User: Which surface of the target, a bacterial addiction module antidote protein of the HigA family, does this nanobody cover?

Target: MRKTAKRRPPVHPGEILREEFMKGRDLSAYALSKGLGVPAPRVNDLINEKRGLSPDTARRLAAYFGNSVEFWMGLQADYEIELERDKCSDEELHAIVNAPSG

Starting nanobody: EVQLVESGGGLVQPGGSLRLSCAASGFTVSTNNVGWFRQAPGQEREFVALIYKYRGLTDYEDSAKGRFTISRDNAKNTVYLQMNSLKPEDTGVYFCAAQKPGGPGRRDFEYWGQGTQVTVSS

A model of the two together, with the target as the first chain:
Amino acid sequence: MRKTAKRRPPVHPGEILREEFMKGRDLSAYALSKGLGVPAPRVNDLINEKRGLSPDTARRLAAYFGNSVEFWMGLQADYEIELERDKCSDEELHAIVNAPSG
Amino acid sequence: EVQLVESGGGLVQPGGSLRLSCAASGFTVSTNNVGWFRQAPGQEREFVALIYKYRGLTDYEDSAKGRFTISRDNAKNTVYLQMNSLKPEDTGVYFCAAQKPGGPGRRDFEYWGQGTQVTVSS
Repeated sequence: MRKTAKRRPPVHPGEILREEFMKGRDLSAYALSKGLGVPAPRVNDLINEKRGLSPDTARRLAAYFGNSVEFWMGLQADYEIELERDKCSDEELHAIVNAPSG
Repeated sequence: EVQLVESGGGLVQPGGSLRLSCAASGFTVSTNNVGWFRQAPGQEREFVALIYKYRGLTDYEDSAKGRFTISRDNAKNTVYLQMNSLKPEDTGVYFCAAQKPGGPGRRDFEYWGQGTQVTVSS
């Protein structure tokens, strides 16, 4: 068995929101929740990485920051893909892909 | 003093490719958000692509997705726009622009280059 390949840590959309969009603007979770028109716990849970990024929140973030919904939903999709890589080994996937010959 | 100098523009046939370069001085491309905008004669400047400081994340306007790629080379302090499958509607002056991280969204960039002309014509 070869050694486990180096893993990249999964990047939660909340990290991107916190580090790229809020930190440089000195933007608080409260101010953001008011700007998005959502309850503060939704924003707090997102930036603390306790909640995934929903399409509703992605649309609001895109409108607020002036980027695309696809940017935000892509971050969530990438995060979920990376989480699945940590759960399911390549050996398990190969078992699924190897359909019997007809 | 911050300077952004675009290059790589030119005349190309539809379906062709160009790579634009934005050489920066007076600031570091890896610590700032850098983007590309374009302007056709008589039109407002429109967003094309952006590369964020944090983790080099990218964002594109709809018509550029799948055809254009923004990237940066930190060693050369340069940002690139690879444009493939070019169409006549891509014709315009392409500007490199920069903002500090956490600026007012993708709209209010602080620094602008002089532009490079891209013409897509048969």

Model: It covers helices and neighboring loops, where the target's acidic E15, E19 and E20 lie beside hydrophobic I16, F21, F71 and L75. All structures and binding outcomes here are computed rather than measured. Numbering is sequential along each chain, with no antibody scheme. Each candidate is compared with the template, the best design so far.

User: Does N33Y+L57W compromise binding relative to the starting template?

Model: Yes, predicted binding falls sharply. In the template, CDR1's N33 hydrogen-bonds to target E20, and CDR2's L57 rests against target I16, F71 and L75. The candidate has no reliable pose. The larger rings may crowd the interface, but neither mutation can be blamed alone.

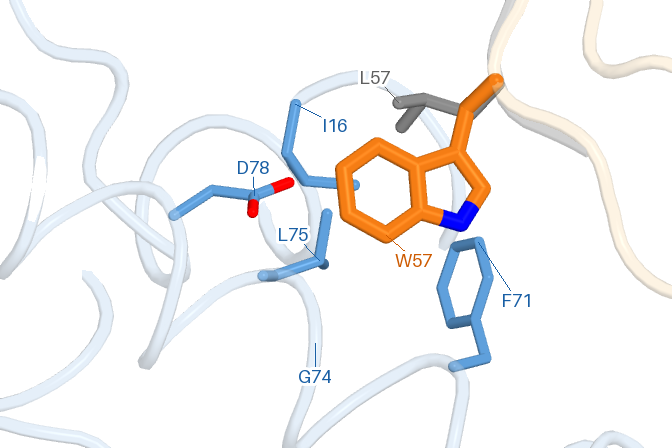
L57W overlaid on the template's pose, with the old side chain gray, the new one orange, and target I16, F71 and L75 blue. Dashes in these pictures mark polar contacts in a single prediction; the text follows the consensus of the predictions, so the two can differ.

User: Is binding worse or better with Y54F?

Model: Worse, as modelled. Y54 in CDR2 lies against target E15, I16, E19 and E20, hydrogen-bonding to E15. Phenylalanine keeps the ring but lacks the hydroxyl, suggesting that this bond matters, although the new pose is uncertain.

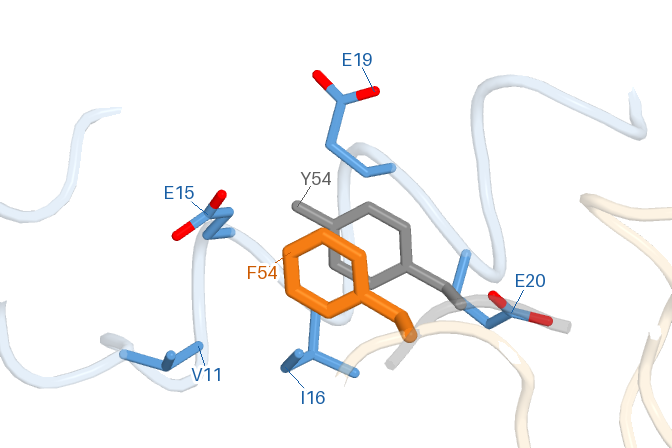
Y54F beside target E15, I16, E19 and E20.

User: Would Y52T be preferred over the template?

Model: No, the template is expected to bind far better. Its CDR2 residue Y52 contacts target E20, F21 and F71 and hydrogen-bonds to N67. Threonine is probably too short to span that patch.

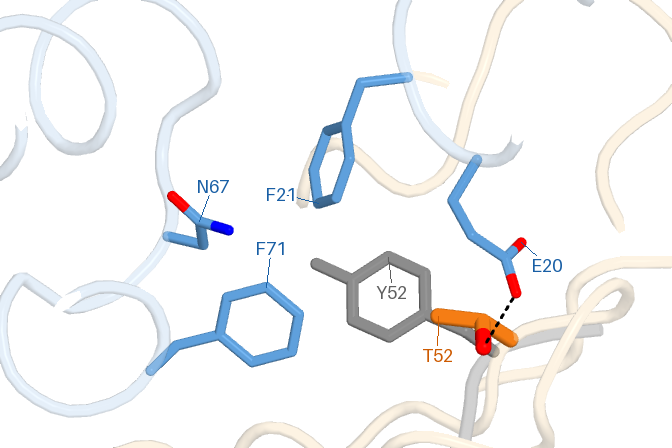
Y52T with target E20, F21, N67 and F71.

User: Compared with the template, does Y54F+R107Y improve binding?

Model: No, computed binding declines steeply. Besides losing the hydroxyl at 54, the binder loses a CDR3 arginine that only grazes target Y64. The drop exceeds that of Y54F alone, which so faint a contact doesn't explain.

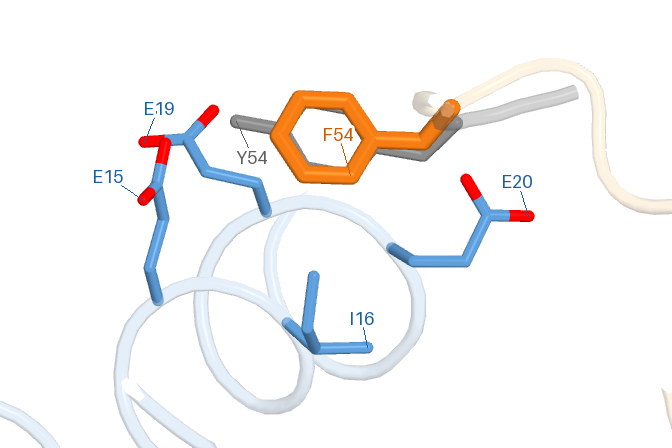
The pair's Y54F mutation near target E15, I16, E19 and E20.

User: Tell me what Y54R does to affinity.

Model: It greatly lowers predicted affinity. Arginine might seem suited to the target's glutamates, yet no dependable pose emerges. Positive charge apparently cannot replace tyrosine's packing and hydrogen-bond geometry.

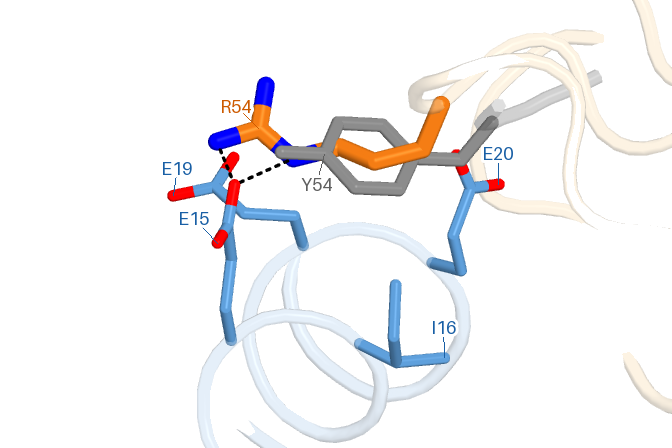
Y54R among target E15, I16, E19 and E20.

User: Does L57A compromise binding?

Model: Yes, it weakens modelled binding. Alanine's lone methyl probably falls short of target I16, F71 and L75, leaving exposed some of the hydrophobic surface that leucine covers.

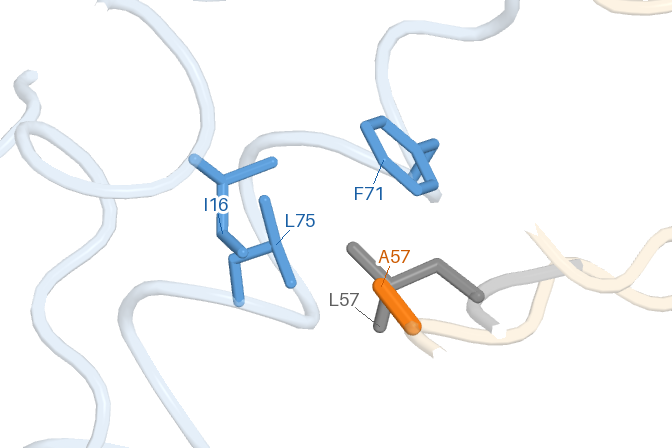
L57A facing target I16, F71 and L75.

User: Is binding worse or better with Y52N+L57G?

Model: Far worse, by prediction. Both original side chains touch target F71, and these replacements remove an aromatic ring and an aliphatic chain together. That plausibly strips away much of the hydrophobic contact, though each mutation's share is unknown.

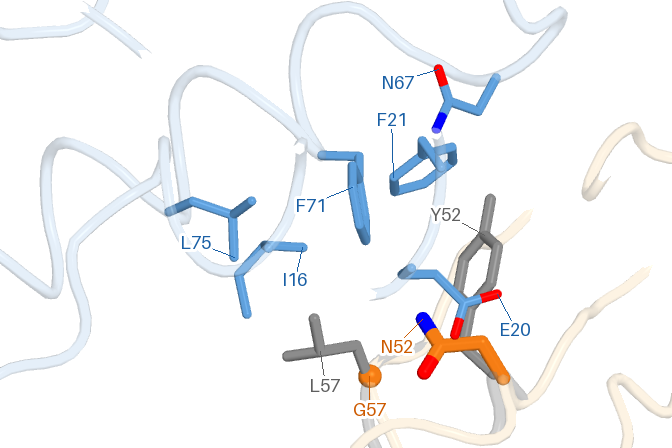
Y52N+L57G overlaid on the template's pose, with target I16, F21, F71 and L75.

User: Would Y52R be preferred for engaging the target?

Model: No, the template's computed binding is much stronger. Arginine has the length threonine lacks, but a flexible, charged chain is probably a poor substitute for a ring against target F21 and F71.

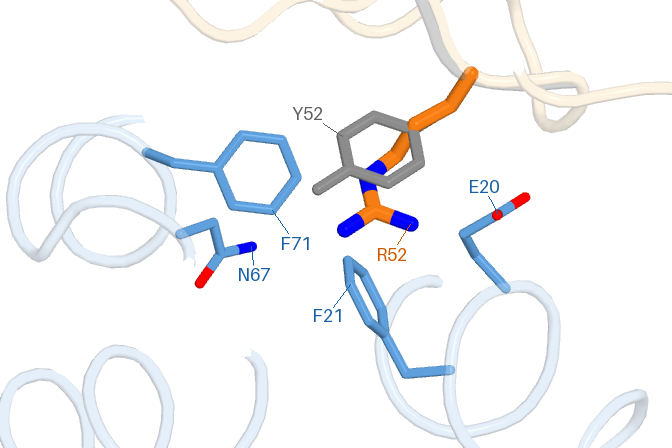
Y52R superimposed on the template's pose beside target E20, F21, N67 and F71.

User: Does T28S+P104V improve on the template?

Model: Yes, predicted binding improves, making this the new template. CDR1 position 28 has no stable target contact before or after. In CDR3, proline only brushes target R25, whereas valine nestles against R25 and F65. Binder G105 also gains a backbone-to-backbone hydrogen bond with target F65, while binder K65 loses its salt bridge to target E70 and binder R106 its packing against target G66. The contacts point toward P104V, perhaps through added packing and a freer backbone, but it is not tested alone.

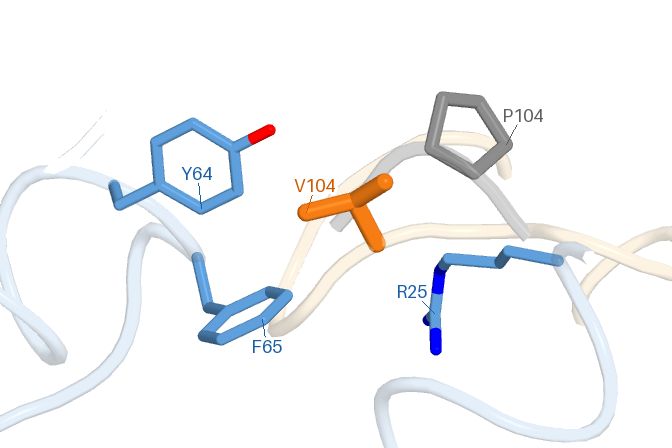
P104V with target R25, Y64 and F65.

User: Tell me what Y54F+G105S does to affinity.

Model: Expected affinity drops sharply. The hydroxyl that bonds to target E15 is gone again, and serine may restrict the backbone shape that lets binder G105 bond to target F65. With no trustworthy pose, both explanations remain inferences.

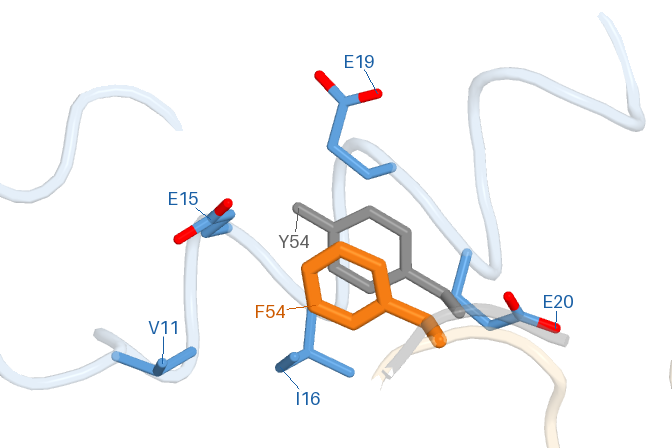
Y54F from this pair, with target V11, E15, I16, E19 and E20.

User: Does Y52V compromise binding?

Model: Yes, severely in the prediction. Valine is hydrophobic but short, so greasiness alone seems insufficient where tyrosine's broad ring meets target E20, F21 and F71.

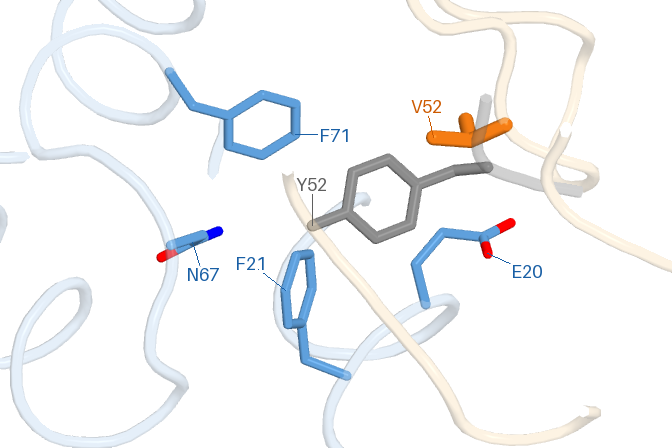
Y52V near target E20, F21, N67 and F71.

User: Is binding worse or better with Y54L?

Model: It is predicted to be worse. Leucine still touches target I16, E19 and E20, but loses contact with E15 and the backbone hydrogen bond to E20. Binder K65 regains its salt bridge to target E70, apparently without compensating for those losses.

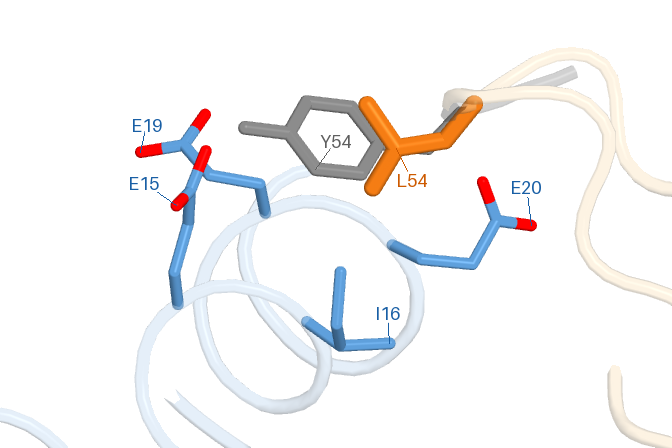
Y54L beside target E15, I16, E19 and E20.

User: Would R55G be preferred over the template?

Model: No, the template binds far better as modelled. R55 in CDR2 forms a salt bridge with target E15 and leans on V11. Glycine can provide neither interaction and may also loosen the loop.

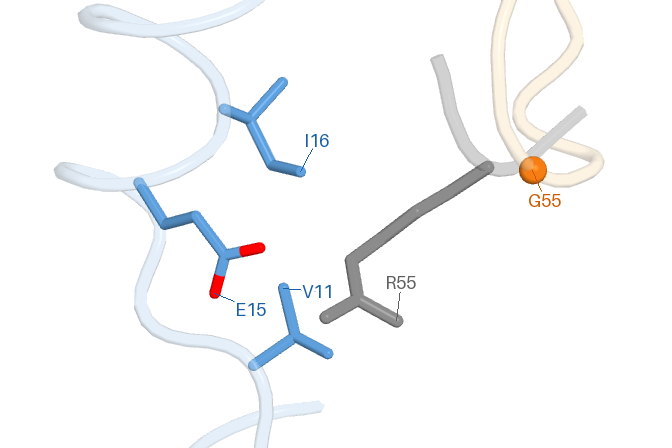
R55G placed on the template's pose, with target V11, E15 and I16.

User: Against the template, does L57V improve binding?

Model: Yes, computed binding improves, and the mutation is carried forward. Valine retains the contacts with target I16, F71 and L75, while binder R55 gains one with I16. A compact, branched side chain may fit this patch more snugly than leucine while covering more than alanine.

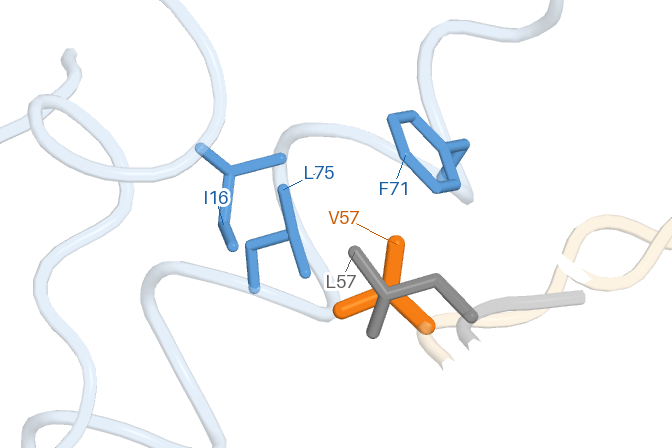
L57V facing target I16, F71 and L75.

User: Tell me what Y54S does to affinity.

Model: It raises predicted affinity, and this candidate becomes the template. Serine gives up tyrosine's contacts with target E15, I16 and E19, but keeps the packing and backbone bond to E20 and adds a side-chain hydrogen bond there. Binder R55 trades its contact with target I16 for packing against E15 and a hydrogen bond to P9's backbone. Binder V104 reaches target F21, and binder D62 no longer sits near the like-charged target E70, although a CDR3 backbone bond to target R25 is lost. Unlike phenylalanine, leucine and arginine, both tyrosine and serine offer a hydroxyl to a glutamate, which may matter more than size.

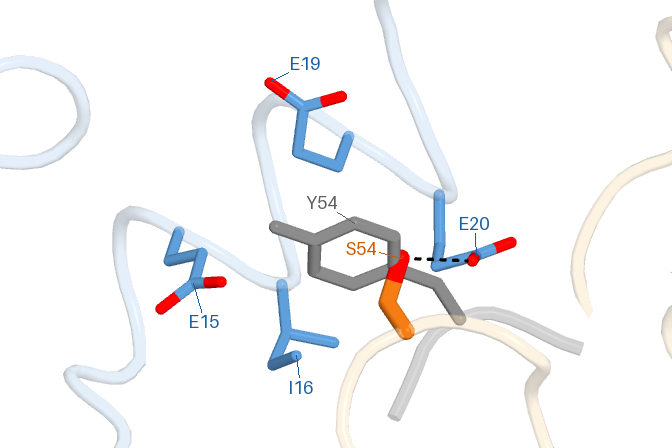
Y54S among target E15, I16, E19 and E20.

User: Does K53H+V57M compromise binding?

Model: Yes, modelled binding is much weaker. CDR2's K53 forms a salt bridge with target E20, which mostly neutral histidine is unlikely to sustain. Methionine may also be too long for the space against target I16, F71 and L75. Their effects cannot be separated.

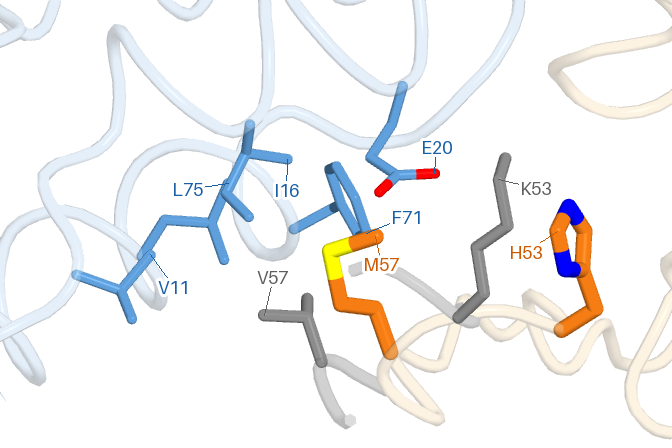
K53H+V57M with target I16, E20, F71 and L75.

User: Is binding worse or better with S54G?

Model: Far worse, by prediction, so serine stays. Glycine removes the hydroxyl that bonds to target E20 and adds flexibility. This suggests that serine contributes more than simply making room.

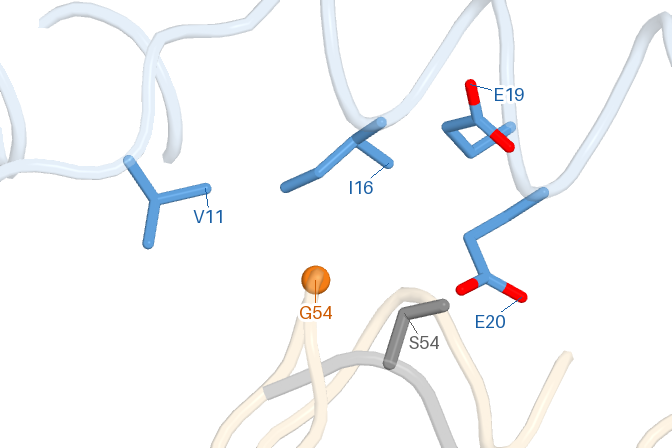
S54G near target V11, I16, E19 and E20.

User: Which design comes out best overall?

Model: The one carrying T28S+Y54S+L57V+P104V, predicted to bind far better than the start, with a confidently modelled interface.

Final nanobody: EVQLVESGGGLVQPGGSLRLSCAASGFSVSTNNVGWFRQAPGQEREFVALIYKSRGVTDYEDSAKGRFTISRDNAKNTVYLQMNSLKPEDTGVYFCAAQKPGGVGRRDFEYWGQGTQVTVSS

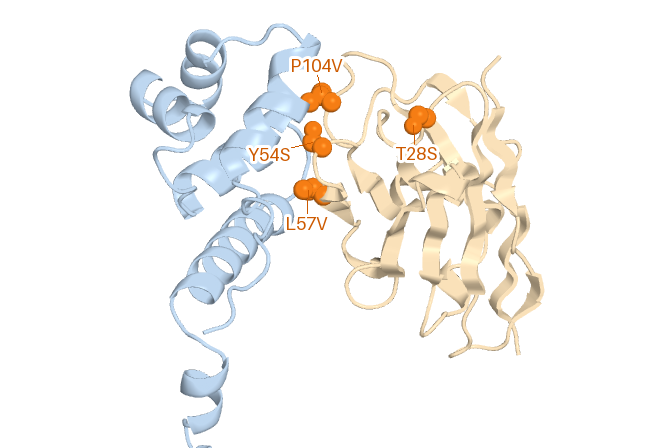
The final complex, with the target pale blue, the binder pale orange and side chains differing from the start as orange spheres.

User: What does this target want from a binder?

Model: The predictions favor an interface carried by CDR2. Aromatic Y52 covers target F21 and F71, and compact, branched V57 meets target I16, F71 and L75. Target E20 takes hydrogen bonds from binder S54 and CDR1's N33, plus a salt bridge from binder K53, while target E15 pairs with positively charged binder R55. From CDR3, hydrophobic V104 extends the interface over target F21, R25 and F65.

The predictions disfavor short or charged replacements for the binder's ring at 52, side chains without a hydroxyl at 54, glycine at 55 and alanine at 57. Tryptophan, methionine and glycine at 57 also warrant caution, though they appear only alongside other mutations.